Fitting a helical minibinder to a VbhA antitoxin domain

How does a small helical protein grip a surface where greasy side chains lie among charged ones? It has to cover the hydrocarbon without stranding polar groups that would rather stay in water. That was the problem posed by a site built from helices and loops on an antitoxin VbhA domain-containing protein from Alphaproteobacteria.

The target had this sequence: MAKKPAIGDTLKDEALKKLIRETVASAGALSPDDIPHTVKQRIREQAAGDLDVDAYIREAIKSRNKR

The starting design was a minibinder of 94 residues: SLDEVEAKLRRLLAEGEAIERSGEVSKRDIRRVKALRRRLKGAVEEAERLARANRNGSGAIQRKIRYVGDLVDEVAFSLQLLLIKLEIAVAAMN

Co-folded model of the target and the binder:
Amino acid sequence: MAKKPAIGDTLKDEALKKLIRETVASAGALSPDDIPHTVKQRIREQAAGDLDVDAYIREAIKSRNKR
Amino acid sequence: SLDEVEAKLRRLLAEGEAIERSGEVSKRDIRRVKALRRRLKGAVEEAERLARANRNGSGAIQRKIRYVGDLVDEVAFSLQLLLIKLEIAVAAMN
């Protein structure tokens, strides 16, 4: 019997990093400023604790650019 | 037109919200979100064609192209987030 399952309230770090990588890729972002402020706010809402969204975005961009 | 692409993007966003509101968590919902993402890809390709066709357009047209691009980013994010959360929820049911 499925208990009232909910779409999760927060994401674990692995899933959060995946979300951010996909967001950076989809936007073609070269900096955190290329991502809409509203999207960044929604990313922050997915974390259980305080999240420096721009730092995570910068790291995702840096990793993508290494090839 | 850019207005037509905008309308398609807004419909995709609304359909994703309706799936989320339905409250059921199932593999069918995952398939529905994946179908929305395929439709998004088509709308993005149309937006890119329009952007290329209007690369020498007025400042107003260039601002509209940027607005549509931001809307694409919003819809893409919303559908990806929904997909991730649905996959987690479905896995937890097993």

Every structure and binding outcome here was predicted by computer from a modelled interface, and none was measured.

At the start, the binder met the target mainly through its third helix, from Asp70 to Leu86. Each candidate carried one mutation and was compared with the working design, meaning the best design up to that point.

The Gln80Thr candidate was set against the starting design, and its predicted binding was about the same. Gln80, on the binder's third helix, had rested against the target's Glu22, whereas threonine touched the target's Arg42 in a different docking arrangement. The tie therefore said little about whether the two side chains were interchangeable, and glutamine stayed.

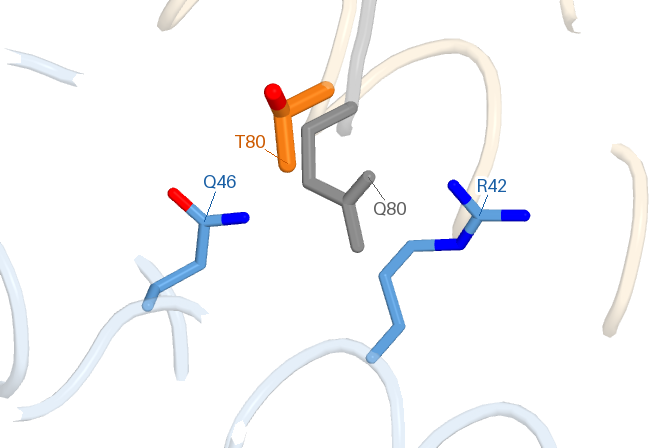
Gln80Thr near target Arg42 and Gln46, with the old binder laid onto the new pose, the old side chain in gray, the new one in orange and target residues in blue. The close-ups each come from a single predicted structure, whose polar contacts are dashed; the text goes by what most predictions agree on, which may be fewer bonds.

For Phe77Ile, the computed verdict was a large loss. Phe77 sat in the middle of the binding helix, among the target's Leu19, Thr23, Val39, Arg42 and Ile43. With isoleucine, the binder could not be placed reliably. Being hydrophobic was apparently not enough, and this patch probably needed the reach and flat face of the ring.

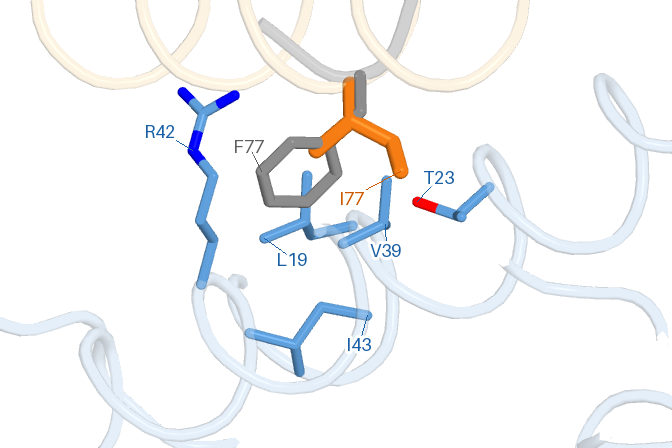
Phe77Ile laid onto the earlier pose, with target Leu19, Thr23, Val39, Arg42 and Ile43.

Predicted binding, given Lys85Leu, dropped steeply. Farther along the same helix, the lysine had lain against the target's Ile7 and Leu11 and hydrogen-bonded to its Gln46. The leucine candidate had no dependable pose. Lysine offers a long hydrocarbon stem with a polar tip, and leucine could presumably imitate only part of the stem.

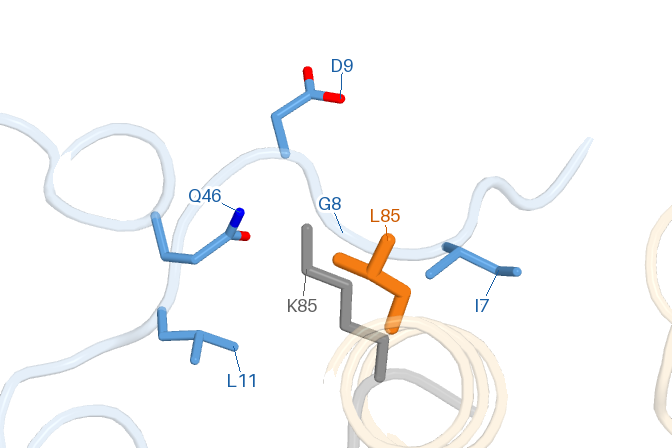
Lys85Leu laid onto the earlier pose, with target Ile7, Asp9, Leu11 and Gln46.

Adding Asp73Glu to the binder was expected to make binding much weaker. The aspartate had nestled against the target's Ala27 and Pro36, and with glutamate no convincing complex emerged. Since the charge was unchanged, the extra methylene may simply have been too much for a close fit.

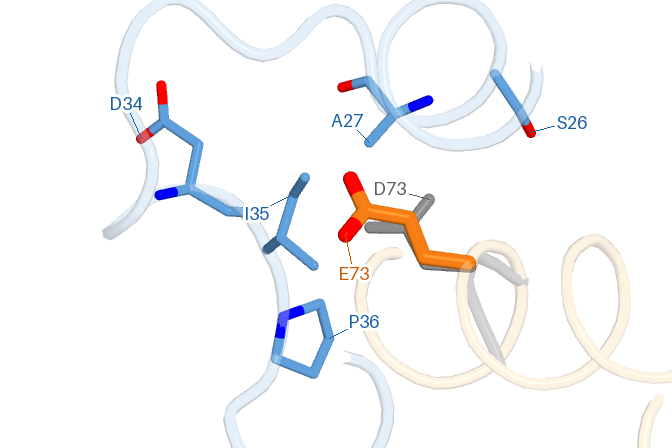
Asp73Glu laid onto the earlier pose, with target Ser26, Ala27, Asp34 and Pro36.

On the prediction, I counted Gln80His a loser for binding the target. Glutamine had leaned on the target's Glu22, while histidine left the binder's placement uncertain. A rigid ring may have adapted less well than a flexible amide, though there were no trustworthy new contacts to confirm that.

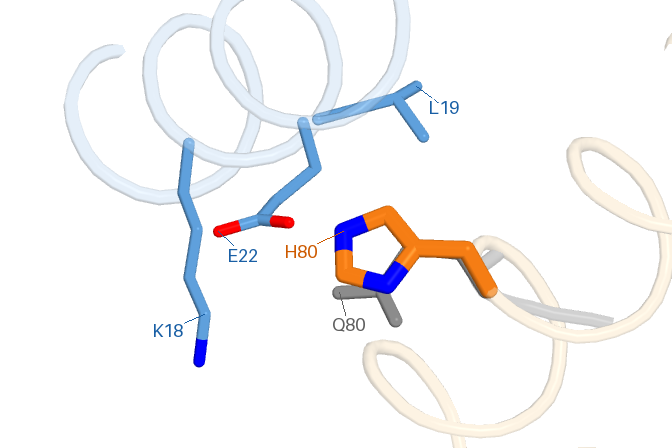
Gln80His beside target Lys18, Leu19 and Glu22.

Once Ile84Gln was introduced, the modelled interaction strengthened. Isoleucine, on the third helix, had touched only the target's Leu19. Glutamine kept that contact, reached Lys18 as well, and hydrogen-bonded to the target backbone at Ala15 and Leu19. It seemed to add polar anchoring without giving up packing, and this candidate became the working design.

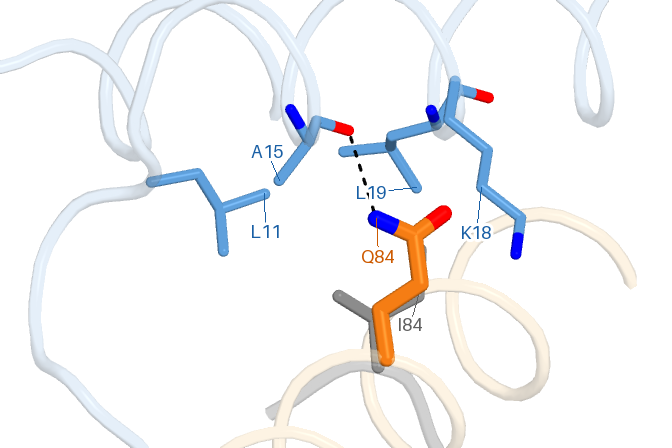
Ile84Gln beside target Leu11, Ala15, Lys18 and Leu19.

Set against that new working design, Gly23Asp was far inferior in predicted binding. Gly23 lay in a binder loop and only grazed the target's Lys4, yet with aspartate the complex lost any well-defined arrangement. So faint a contact hardly explained the result. Glycine allows backbone angles that other residues resist, and the loop may have relied on them.

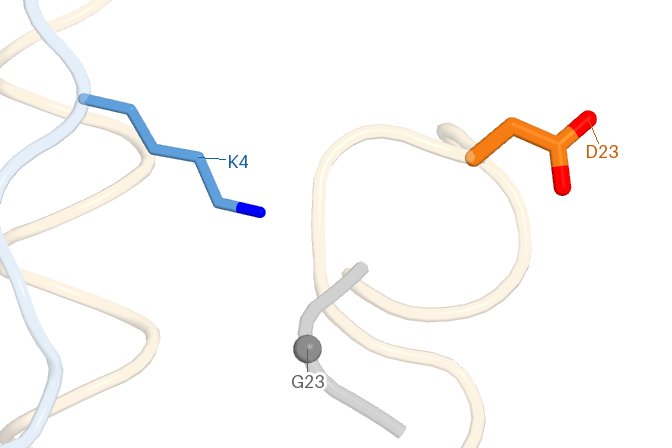
Gly23Asp laid onto the earlier pose, with target Lys4.

The computed verdict on Asp70Met was a gain. At one end of the binding face, aspartate had touched the target's Pro36, whereas methionine made no lasting contact, so the contacts did not account for the improvement. Removing a charge from beside a nonpolar proline ring may have helped. Met70 joined Gln84 in the working design.

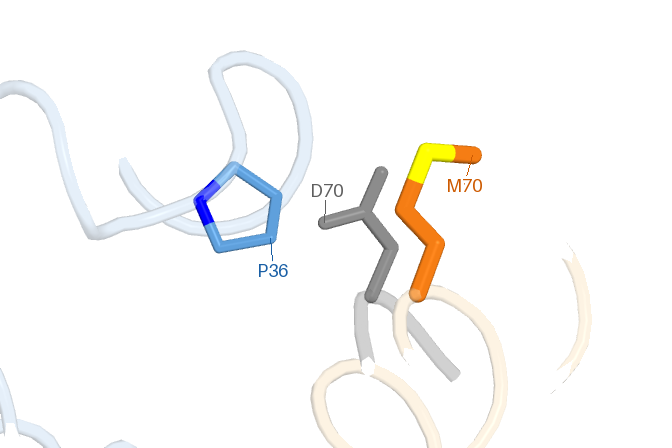
Asp70Met beside target Pro36.

With Glu48His, predicted binding stayed about level. This position lay on the binder's second helix, and neither side chain engaged the target consistently, which probably explained the indifference. The working design kept its glutamate.

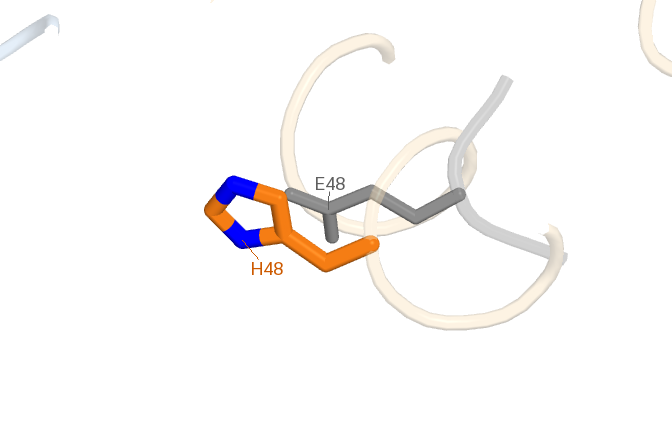
Glu48His, with no target residue close enough to be drawn.

Putting Ser78Thr into the binder was expected to weaken binding. On the third helix, both serine and threonine hydrogen-bonded to the target's Arg42, so no missing bond explained the loss. Threonine's extra methyl group may have crowded its neighbours or suited the helix less well. Serine was retained.

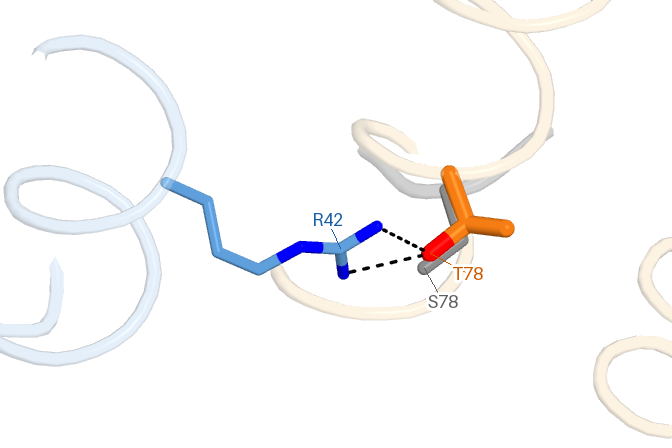
Ser78Thr beside target Arg42.

I judged Gln80Thr, now made alongside Met70 and Gln84, a heavy loser for predicted binding. Gln80 by then lay against the target's Leu19 and Glu22, and threonine kept both contacts and even added a hydrogen bond to Glu22. One helical turn away, however, the binder's Gln84 picked up contact with the target's Ala15 while losing Lys18 and its bond to the Leu19 backbone. That disturbance plausibly outweighed the new bond. A mutation that had looked harmless in one background was costly in another.

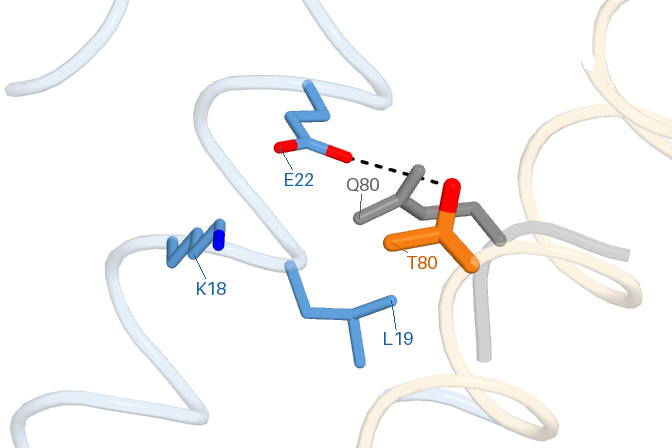
Gln80Thr beside target Lys18, Leu19 and Glu22.

Once Lys85His was in place, the computed interaction weakened greatly. In the working design, the lysine hydrogen-bonded to the target's loop backbone at Ile7 and Asp9, as well as to Gln46, while lying along Ile7 and Leu11. Histidine merely brushed Leu11 and Gln46. Like leucine, it appeared to lack the length and charged tip needed to engage both loop and helix.

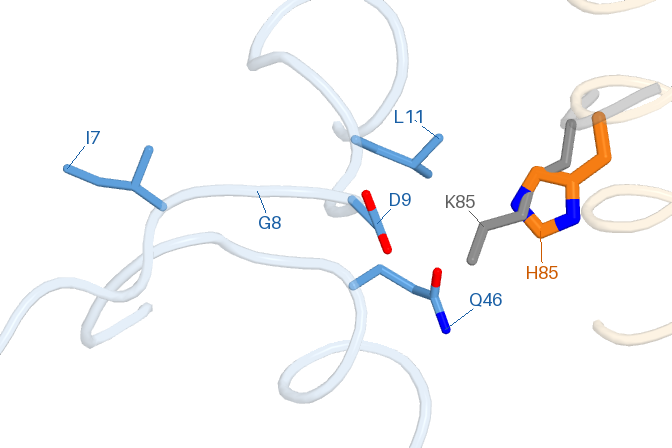
Lys85His beside target Ile7, Gly8, Asp9, Leu11 and Gln46.

The Phe77Tyr candidate was compared with the working design, and its modelled binding was far poorer. Phenylalanine had occupied the patch formed by the target's Leu19, Val39, Arg42 and Ile43. With tyrosine the binder docked differently, and the ring met the target's Lys18, Leu19 and Glu22, hydrogen-bonding to Glu22 and the Lys18 backbone. The original patch probably had no place for a hydroxyl, and the new bonds did not make up for leaving it.

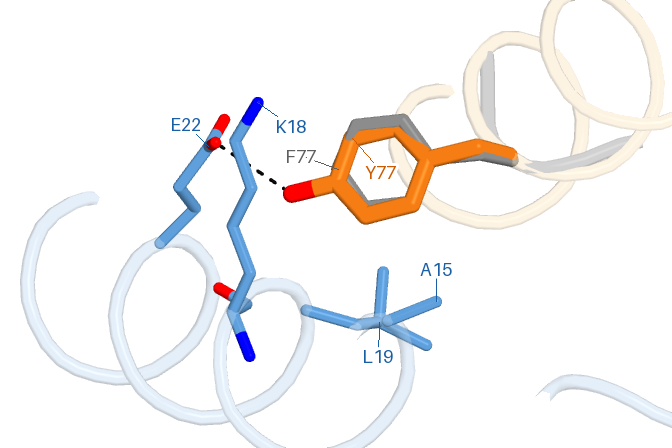
Phe77Tyr with the old binder laid onto the new pose, near target Ala15, Lys18, Leu19 and Glu22.

For Leu86Tyr, the predicted verdict was a loss. Leu86, at the edge of the binding face, no longer had a persistent partner on the target. Tyrosine reached the target's Lys4, and the binder's Glu24 gained contact with the target's Met1. These additions did not explain the decline, although contacts with a potentially mobile chain end may be worth little.

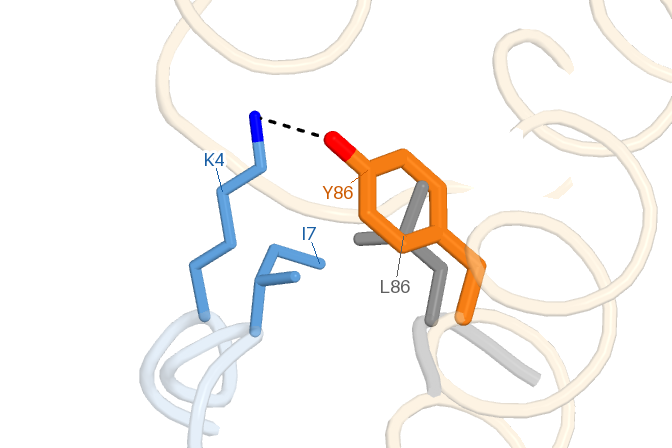
Leu86Tyr beside target Lys4 and Ile7.

Computed binding, given Gln84Trp, fell sharply. Glutamine had fitted against the target's Lys18 and Leu19 and bonded to the backbone at Ala15 and Leu19, while tryptophan yielded no credible docking. Its bulky ring system presumably could not reproduce the close approach of a slender amide.

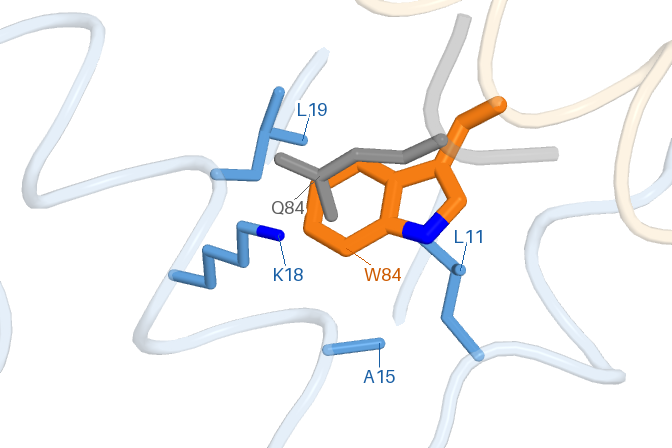
Gln84Trp beside target Leu11, Ala15, Lys18 and Leu19.

Adding Gln80Lys was predicted to make binding far weaker. Lysine touched the target's Leu19 and Glu22 as glutamine had, but formed no salt bridge with Glu22. The binder's Val25 and Phe77 gained contacts with the target's Ala6 and Thr23, respectively, while the binder's Glu20 let go of the target's Ile7. Perhaps more tellingly, Gln84 again lost the target's Lys18 and its bond to the Leu19 backbone, suggesting that Gln80 helped keep its neighbour seated.

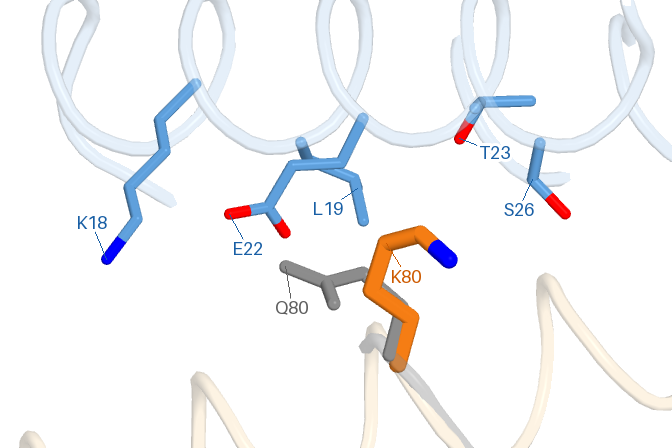
Gln80Lys beside target Lys18, Leu19, Glu22, Thr23 and Ser26.

I called Gly69Ser a winner for predicted binding. Neither residue held a stable contact with the target, so the interface offered no direct explanation. Position 69 lay within the third helix, where replacing a flexible glycine may have steadied the binding face. Ser69 was carried into the working design.

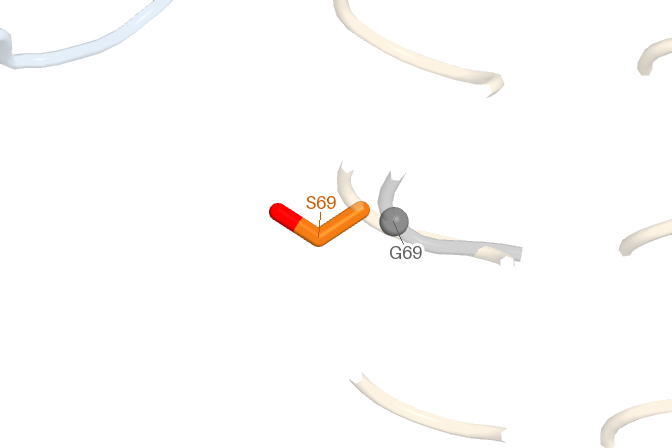
Gly69Ser, with no target residue close enough to be drawn.

Once Met70Asp restored the original residue, the modelled interaction weakened. Methionine now rested on the target's Pro36, and aspartate touched it too. Methionine had thus been preferred both with and without Ser69, consistent with an uncharged side chain being better company for the proline. It stayed.

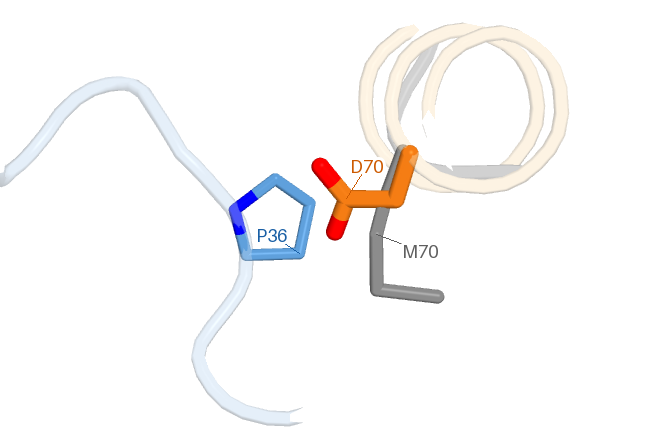
Met70Asp beside target Pro36.

The reversion Gln84Ile was set against the working design, and its predicted binding was far inferior. Isoleucine's side chain could not supply glutamine's hydrogen bonds to the target backbone at Ala15 and Leu19, and this time the binder found no reliable placement. Together with the tryptophan result, that pointed to the amide as the valuable feature.

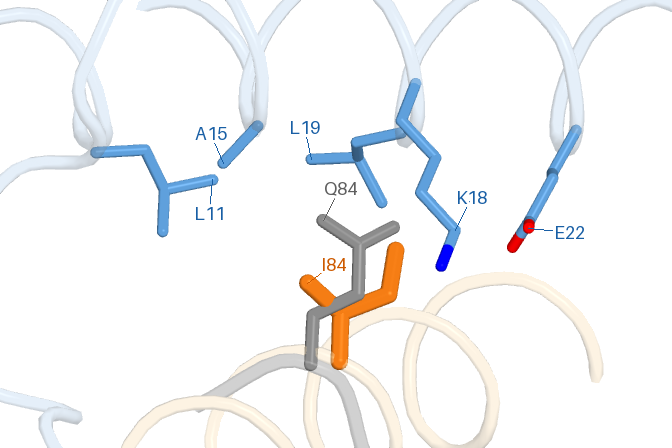
Gln84Ile beside target Leu11, Ala15, Lys18, Leu19 and Glu22.

The best design overall therefore carried Gly69Ser, Asp70Met and Ile84Gln. Its predicted binding was far better than that of the starting design, although its interface was modelled with only moderate confidence.

This was its sequence: SLDEVEAKLRRLLAEGEAIERSGEVSKRDIRRVKALRRRLKGAVEEAERLARANRNGSGAIQRKIRYVSMLVDEVAFSLQLLLQKLEIAVAAMN

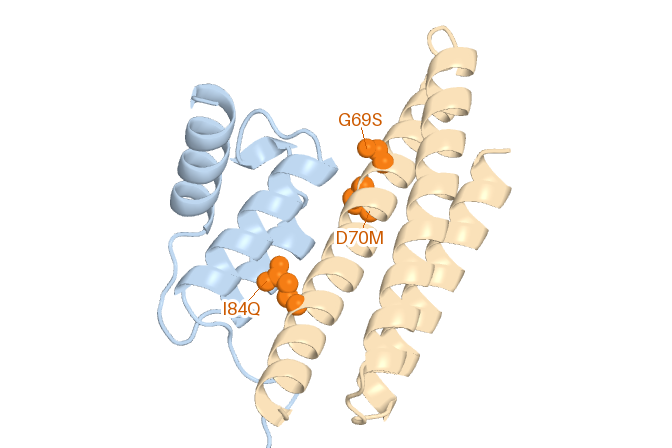
The whole final complex, with the target in pale blue, the binder in pale orange and the side chains from Gly69Ser, Asp70Met and Ile84Gln as orange spheres.

So what did this target want from a binder? The predictions favored a helix with a nonpolar center and well-placed polar anchors. At the center, the binder's Phe77 covered the target's Leu19, Val39, Arg42 and Ile43. Gln84 bonded to the backbone of a target helix, Lys85 reached the backbone of a target loop along with Gln46, and a flexible, neutral Gln80 appeared to support Gln84. Short side chains were preferred at Asp73, against the target's Ala27 and Pro36, and at Ser78, against its Arg42. Methionine did better than aspartate at binder position 70, and serine better than glycine at 69. The binder's Glu74 and Leu81 also lined the interface, but were never varied.

The predictions argued against swapping the ring at 77 for a branched chain or adding a hydroxyl to it, shortening the reach at 85, placing hydrophobic bulk at 84, enlarging 73, 78 or 86, and putting aspartate in place of the loop glycine at 23. At 80, they gave no reason to trade glutamine for threonine, histidine or lysine. They also cautioned against valuing a new contact for its own sake, since several candidates gained one and were still predicted to bind less well.